The target is MraZ, a bacterial transcriptional regulator that binds DNA. The binder is a small designed protein of 94 residues, and the two chains are given here.

Target sequence: MFLGSFKYSLDAKGRVSIPAKLRKFVNPEANDTFVLTRGTEKCIDVYPMDQWKELVAHKLNQLNTFDPKEAMFLRMFLQEASEDQLDSQARIHIPKSLIEFAGLKKDVFILGAVKKIEIWNPEIYDDYIKENNISYEEIAKEVMRKREE

Starting binder: MTLEEILEEFAANGIEYKSVDDGDNTIFEDLDGDTIYVQVRVDADSEEFKKQAKEIIEIADKVLKKNGYEIADVEVDDDEESRDVWIKAEKIPQ

In silico complex, binder last:
Amino acid sequence: MFLGSFKYSLDAKGRVSIPAKLRKFVNPEANDTFVLTRGTEKCIDVYPMDQWKELVAHKLNQLNTFDPKEAMFLRMFLQEASEDQLDSQARIHIPKSLIEFAGLKKDVFILGAVKKIEIWNPEIYDDYIKENNISYEEIAKEVMRKREE
Amino acid sequence: MTLEEILEEFAANGIEYKSVDDGDNTIFEDLDGDTIYVQVRVDADSEEFKKQAKEIIEIADKVLKKNGYEIADVEVDDDEESRDVWIKAEKIPQ
């Protein structure tokens, strides 16, 4: 279970270390292999290979692959993924396309997100939190009102 | 010995390790603590970087040996966009 937040640096070759506090929760079955893909927000999702396989299996059970839109979604989802194994210095390489998608610069914010790791531009993350903080408060009020008995 | 104690020794020798919220320099260990990885980023031109890289490697050798580690690999990345020294050290068998 990935938990915590860390500020690390991206180098000129698009490499970044994975924090030790997150790596200790990586299942040995993953063989230090990760899949990087676009997040649902302006971030990068990083899955250990075992968690990636579970995610893919789950999506296959939820999608009707005879539906052209759902088949196209699955194809695009899989095509956007990039596999990488930790190098000799315990780093992953982030493809240029993902760096551009997430707007990554020198400083990166690495988050544990339970079954995955997220990599963010810190400024974009700040903006995301500020915007959703307003929405979250509204949603939280609605949820708490409904749970009142 | 903890990684944070090693970080303090790096700082005492002139390599300041920034907090988690300031990622210019990083140090971390693998799962068993047998391997330590050190990254030091230098904000300097290529000529000054080469000089500082030598000093960084010398300081790292001193600090890591004191803590029971021996440098196993060094990568010196001299790139206009970022200049980094990457050090891998292995625990010396007791």
């Amino acid at each position: 279970m990935f938990l915590g937040s860390f500020k690390y640096s991206l180098d000129a070759k698009g490499r970044v270390s994975i924090p030790a506090k997150l790596r200790k929760f990586v299942n040995p079955e993953a063989n230090d292999t990760f899949v990087l893909t676009r997040g649902t927000e302006k971030c990068i999702d990083v899955y250990p290979m075992d968690q990636w396989k579970e995610l893919v299996a789950h999506k296959l059970n939820q999608l009707n692959t005879f539906d052209p839109k759902e088949a196209m979604f699955l194809r695009m989802f899989l095509q956007e993924a990039s596999e990488d194994q930790l190098d000799s210095q315990a780093r992953i390489h982030i493809p240029k396309s993902l760096i551009e998608f997430a707007g990554l610069k020198k400083d990166v914010f690495i988050l544990g997100a339970v079954k995955k790791i997220e990599i963010w531009n810190p400024e974009i993350y700040d903006d995301y939190i500020k915007e959703n903080n307003i929405s979250y408060e509204e949603i939280a009020k609605e949820v708490m009102r409904k749970r009142e008995e | 010995m903890t990684l944070e104690e090693i970080l303090e020794e790096f700082a005492a020798n002139g390599i300041e390790y920034k907090s988690v919220d300031d990622g210019d320099n990083t140090i971390f260990e693998d799962l068993d603590g047998d391997t330590i990885y050190v990254q030091v980023r230098v904000d300097a031109d290529s000529e000054e970087f080469k000089k500082q890289a030598k000093e960084i490697i010398e300081i790292a050798d001193k600090v890591l040996k004191k803590n029971g580690y021996e440098i196993a690999d060094v990568e010196v990345d001299d790139d206009e966009e970022s200049r980094d020294v990457w050090i891998k050290a292995e625990k010396i068998p007791q």

The site on MraZ combined a strand (Phe6 to Ser9), a loop (Leu10 to Lys13), Arg15 and Ser17 on the next strand, and a turn into a helix (Ile18 to Arg23). Nearby lay Ser88 to Arg91, Lys106 and Asp107. Much of this surface is basic, with Lys13, Arg15, Lys21, Arg23 and Arg91 all available to an acidic partner, but Asp11 and Asp107 add patches of negative charge.

The starting binder met it mostly with its strands. Its Glu75 formed salt bridges with target Arg15 and Arg91, and its Asp77 did so with Lys13 and Arg15. Its Tyr37 packed against Gln89 and Ala90, while Trp86 lay against Asp11 and Arg91.

All structures and outcomes described here are computed, not measured. Whether a substitution strengthened binding, weakened it or left it unchanged was a computational prediction, not an experimental result.

The first mutant combined D24Q, Y37Q and D84E, and it ranked worse than the starting design, which remained the current lead. In the lead, the backbone of binder Asp24 hydrogen-bonded to target Ser9, Tyr37 packed on Gln89 and Ala90, and Asp84 sat near Asp11, a like charge. The mutant had no reliable modelled pose, so its new contacts are unknown. One plausible factor is that glutamine lacks tyrosine's aromatic ring, but the three substitutions were not separated.

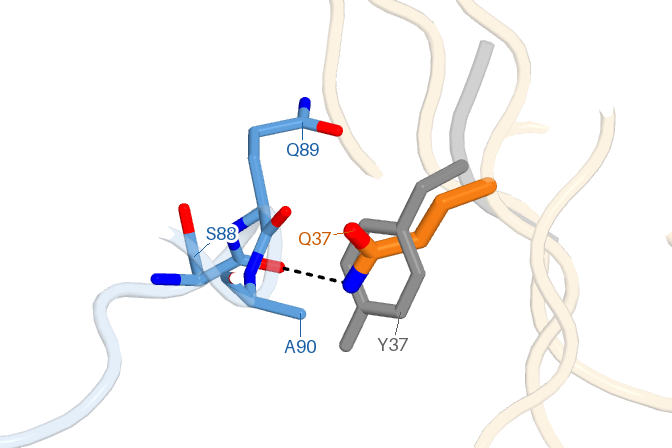
Y37Q is shown near target residues Ser88, Gln89 and Ala90, with the old side chain in gray, the new one in orange and the target's residues in blue. These views use one predicted model apiece and draw its polar contacts as dashes; some don't hold up in repeat predictions, and the text doesn't count them.

The next mutant carried D84S alone. It scored below the current lead and was set aside. Binder Asp84, on strand 5, had been close to target Asp11, so serine removed a negative charge from an apparently unfavorable spot. That simple argument does not account for the result, and without a trustworthy pose the contacts offer no other explanation.

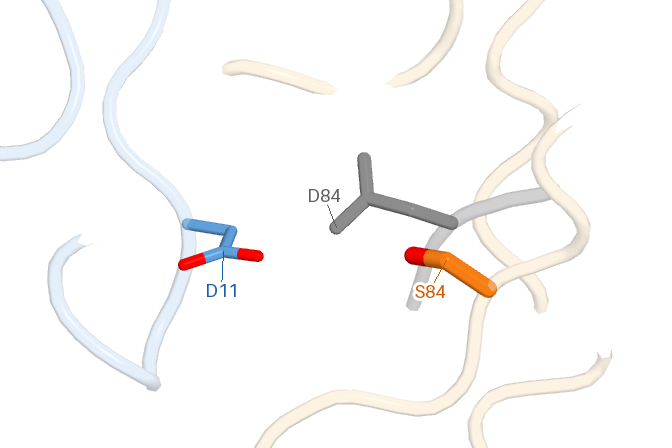
D84S is shown beside target residue Asp11.

D21E, D30E and D77N were then made together. The calculation put this mutant level with the current lead, which was kept. Asp77 had formed salt bridges with target Lys13 and Arg15 while sitting near the like charge of Asp11; Asn77 made only light contact with that group and with Ala12. Perhaps the lost attraction was balanced by relief from Asp11. Residues 21 and 30 touched the target only lightly both before and after, although residue 30 shifted from Arg23 to Ala20.

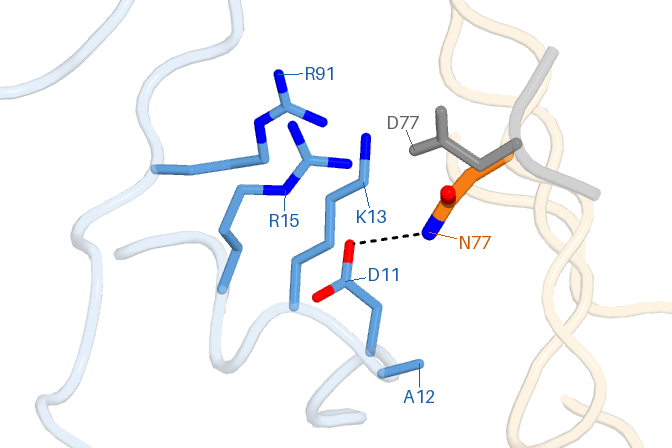
D77N is shown among target residues Asp11, Ala12, Lys13, Arg15 and Arg91.

Another mutant joined D22E, G23I and W86E, and was disfavored by the calculation, leaving the current lead in place. Trp86 had packed against target Asp11 and Arg91, whereas Asp22 and Gly23, in a loop, had made only slight contact with Lys7, and Gly23 also with Ser9. Glutamate at 86 gives up an aromatic ring and brings a negative charge toward Asp11, which may have hurt. No dependable pose was available to test that idea, and the loop substitutions may have contributed.

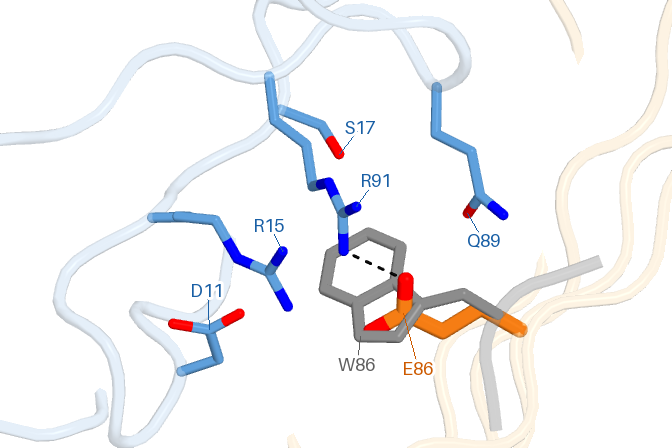
W86E is shown near target residues Asp11, Arg15, Ser17, Gln89 and Arg91.

With E8D, F28H and Q39N combined, the mutant ranked better and became the current lead. On strand 2, Phe28 had packed on target Ser17; His28 packed on Tyr8 instead. Histidine is aromatic but more polar than phenylalanine, which may suit this mixed surface. Residue 8 had no steady target contact in either version, and residue 39 went from a light touch on Ser9 to none. The gain belongs to the set, since no substitution was tested alone.

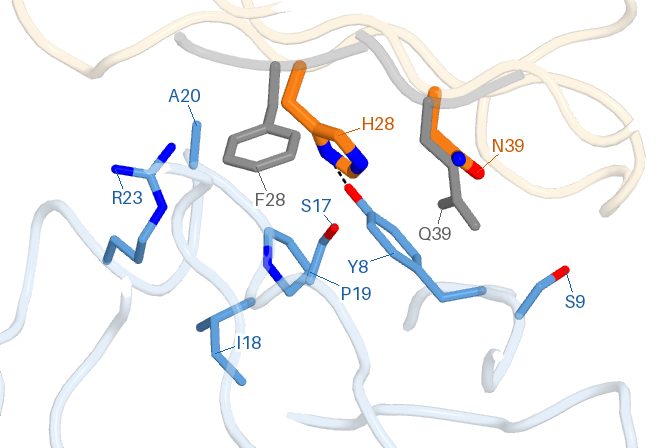
F28H and Q39N are shown near target residues Tyr8, Ser9, Ser17, Ile18, Pro19, Ala20 and Arg23.

E29Y came next, as a single substitution on strand 2. It was predicted to improve binding by a large margin, and the mutant became the current lead. Neither Glu29 nor Tyr29 had a steady contact with the target, so any effect was indirect. In the new model, binder Tyr17 packed on target Phe6 and Tyr8, and its side chain hydrogen-bonded to the backbone of Lys7. Those contacts fit the improvement, but they do not show how residue 29 brought them about.

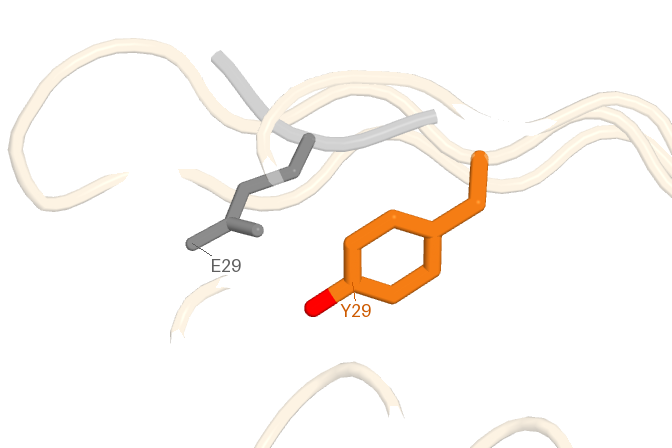
E29Y is shown with the old binder laid onto the new pose, where no target residue is close enough to be drawn.

D84S was then made again, this time on the improved background. It scored above the current lead and replaced it. Asp84 had been near target Asp11, and Ser84 made no steady contact, so relief of like-charge repulsion is a reasonable inference, though evidently one that depends on the rest of the binder. Binder Arg41 also shifted, exchanging a hydrogen bond to the backbone of Leu10 for contacts with Ser9 and the backbone of Lys106. Ser82 lost its hydrogen bond to the backbone of Ala12.

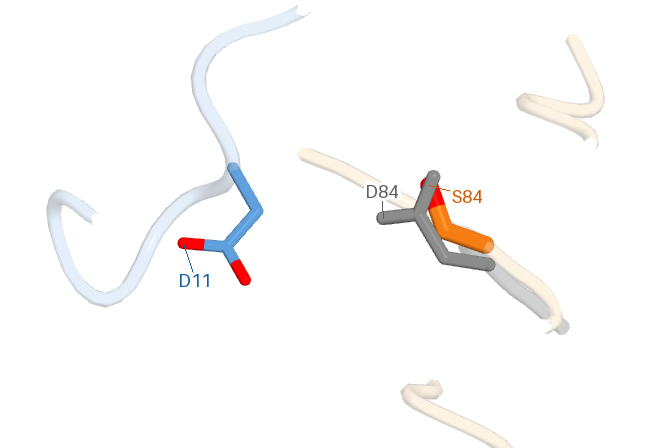
D84S is shown in the later background beside target residue Asp11.

K88L, a single substitution on strand 5, was predicted to bind far more weakly, so the current lead stood. The side chain of binder Lys88 had hydrogen-bonded to the backbone of target Ser88. Leucine cannot make such a bond, which probably contributed to the drop. The model gave no reliable pose for the mutant, so wider changes cannot be ruled out.

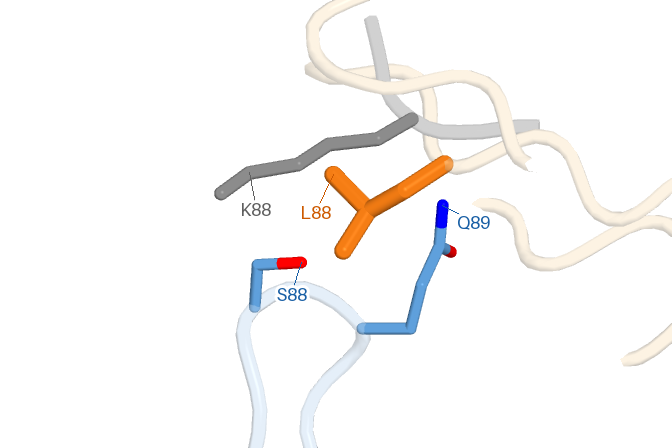
K88L is shown near target residues Ser88 and Gln89.

Y17I and S82M were paired in the following mutant, which ranked far worse and was not carried forward. Ile17 lost every steady contact that Tyr17 had made with Phe6, Lys7 and Tyr8. Met82 still packed on Asp11 but exchanged Ala12 for Lys106. Binder His28 also lost its hydrogen bonds to Ser9 and to the backbones of Lys7 and Ser9, while Asp73 gained one to target Ser88. Isoleucine has neither an aromatic ring nor a hydroxyl, a likely part of the loss, though the pair was never split.

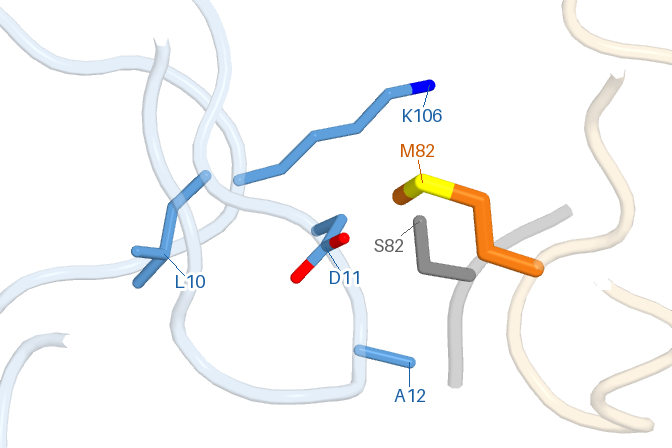
S82M is shown near target residues Leu10, Asp11, Ala12 and Lys106.

The mutant with D32E and D79N was strongly disfavored by the calculation, and the current lead was retained. Asp32 had packed on target Ala20 and Arg23 and formed a salt bridge with Arg23, while Asp79 had packed on Ala12. Glutamate keeps the charge but is longer, so size may matter at 32; asparagine removes the charge at 79. With no trusted pose, the two effects cannot be told apart.

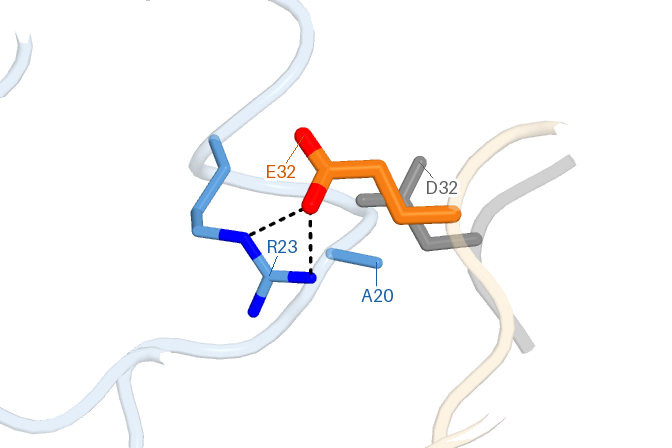
D32E is shown near target residues Ala20 and Arg23.

D32Y and Y37L were tested together and ranked far below the current lead, which was unchanged. Tyr32 packed on target Ala20 and Lys24 but lost the salt bridge with Arg23, as expected for a neutral side chain, and this may explain part of the penalty. Leu37 still packed on Gln89 and Ala90. Arg41 gave up its contacts with Ser9 and the backbone of Lys106 and returned to the backbone of Leu10.

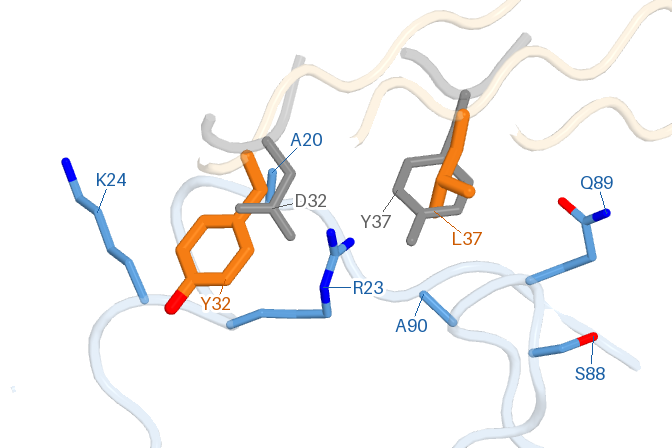
Y37L and D32Y are shown near target residues Ala20, Arg23, Lys24, Ser88, Gln89 and Ala90.

S19G, A60S and E75D made up another mutant, predicted to impair binding severely, so the current lead remained. Asp75 preserved both salt bridges, with Arg15 and Arg91, and residue 60 had no steady target contact in either version. Gly19 lost a light touch on Lys7, and nearby Tyr17 lost all its contacts with Phe6, Lys7 and Tyr8. Glycine's added flexibility might have played a part, but the contacts do not identify which substitution was responsible.

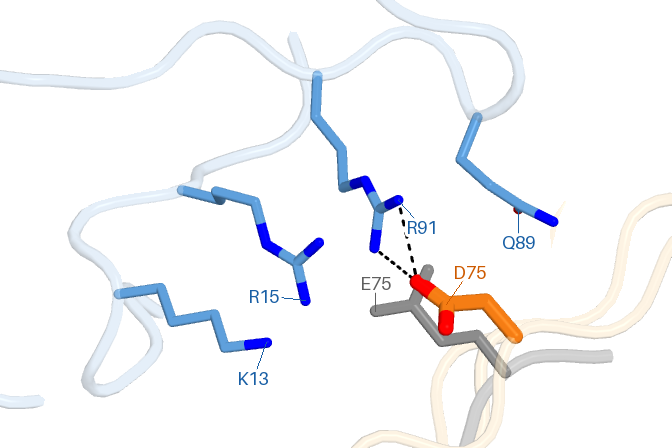
E75D is shown near target residues Lys13, Arg15, Gln89 and Arg91.

K18A and W86Y were introduced together, and the mutant was favored by the calculation, becoming the current lead. Trp86 had packed on target Asp11, Gln89 and Arg91. Tyr86 kept the packing on Gln89 and Arg91 and hydrogen-bonded to Asp11. An aromatic ring with a hydroxyl seems well matched to this mixed spot. Residue 18 had no steady target contact before or after, though its share in the gain was not isolated. Asn39 also gained a hydrogen bond to Ser17.

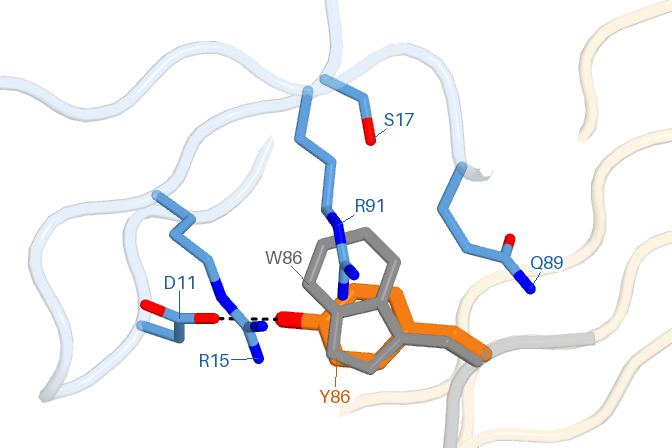
W86Y is shown near target residues Asp11, Arg15, Ser17, Gln89 and Arg91.

A mutant with D30I, Y37M and E75S scored far below the current lead and was dropped. Asp30 had packed on target Pro19 and Ala20, hydrogen-bonded to the backbone of Ala20 and formed a salt bridge with Arg23. Glu75 had bridged Arg15 and Arg91, and Tyr37 had packed on Gln89 and Ala90. Two acids facing basic residues were lost at once, a probable cost, but the mutant's own pose was too uncertain to apportion it.

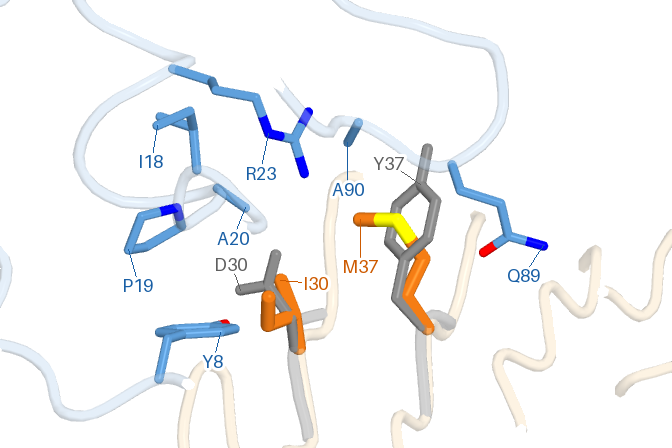
D30I and Y37M are shown, laid onto the earlier design's pose, near target residues Tyr8, Ile18, Pro19, Ala20, Arg23, Gln89 and Ala90.

S19Y was made alone on strand 1. It ranked worse, and the current lead was kept. Ser19 had only brushed target Lys7, whereas Tyr19 packed on it. Elsewhere, His28 lost its hydrogen bonds to the backbones of Lys7 and Ser9, and Asp30 lost its salt bridge with Arg23, although it gained a hydrogen bond to Tyr8. The larger side chain may have disturbed its neighbors more than its own packing repaid.

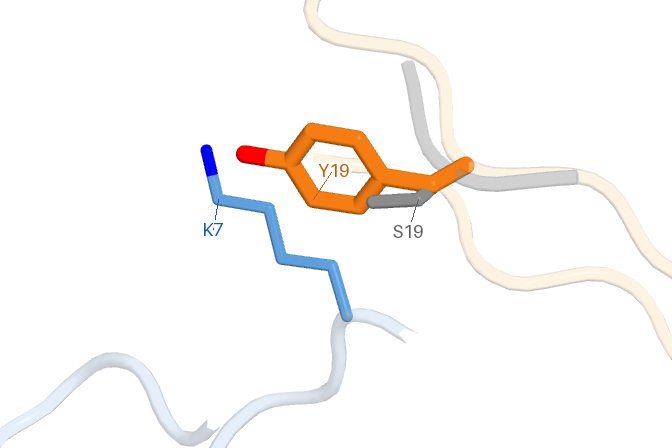
S19Y is shown beside target residue Lys7.

The overall best design was therefore the mutant that gained K18A and W86Y. It also carried E8D, F28H, E29Y, Q39N and D84S, and it ranked far better than the starting binder.

Final binder: MTLEEILDEFAANGIEYASVDDGDNTIHYDLDGDTIYVNVRVDADSEEFKKQAKEIIEIADKVLKKNGYEIADVEVDDDEESRSVYIKAEKIPQ

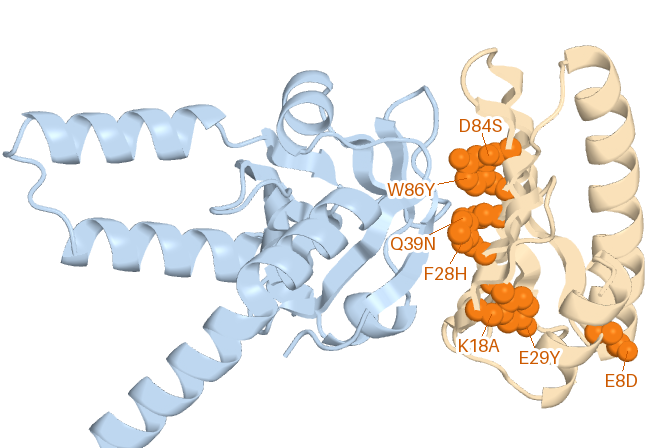
The whole final complex is shown with the target in pale blue, the binder in pale orange and the side chains that differ from the start as orange spheres.

For this target, the predictions favor acidic side chains facing its basic residues. In the final model, Asp30 and Asp32 met Arg23, and Glu75 met Arg15 and Arg91. Every mutant that replaced Asp32 or Glu75 ranked far worse, but always with other substitutions present. Charge alone was not enough, since D32E and E75D kept it. Asp77 seemed more forgiving, as D77N was neutral within its group.

Tyrosine was favored at 17, beside Phe6, Lys7 and Tyr8, and at 86, beside Asp11, Gln89 and Arg91. Tyr37 is also worth keeping against Gln89 and Ala90, although its replacements were only ever tested in combinations. His28 suited the strand at Lys7 to Ser9 in the best model, and Lys88 had the clearest support, because K88L alone was heavily penalized.

The predictions caution against enlarging Ser19 and, less certainly, against placing an acid at 86, near Asp11. Removing the acid at 84 was predicted to help only in the later background, so a substitution that fails in one design may merit another test after its surroundings change.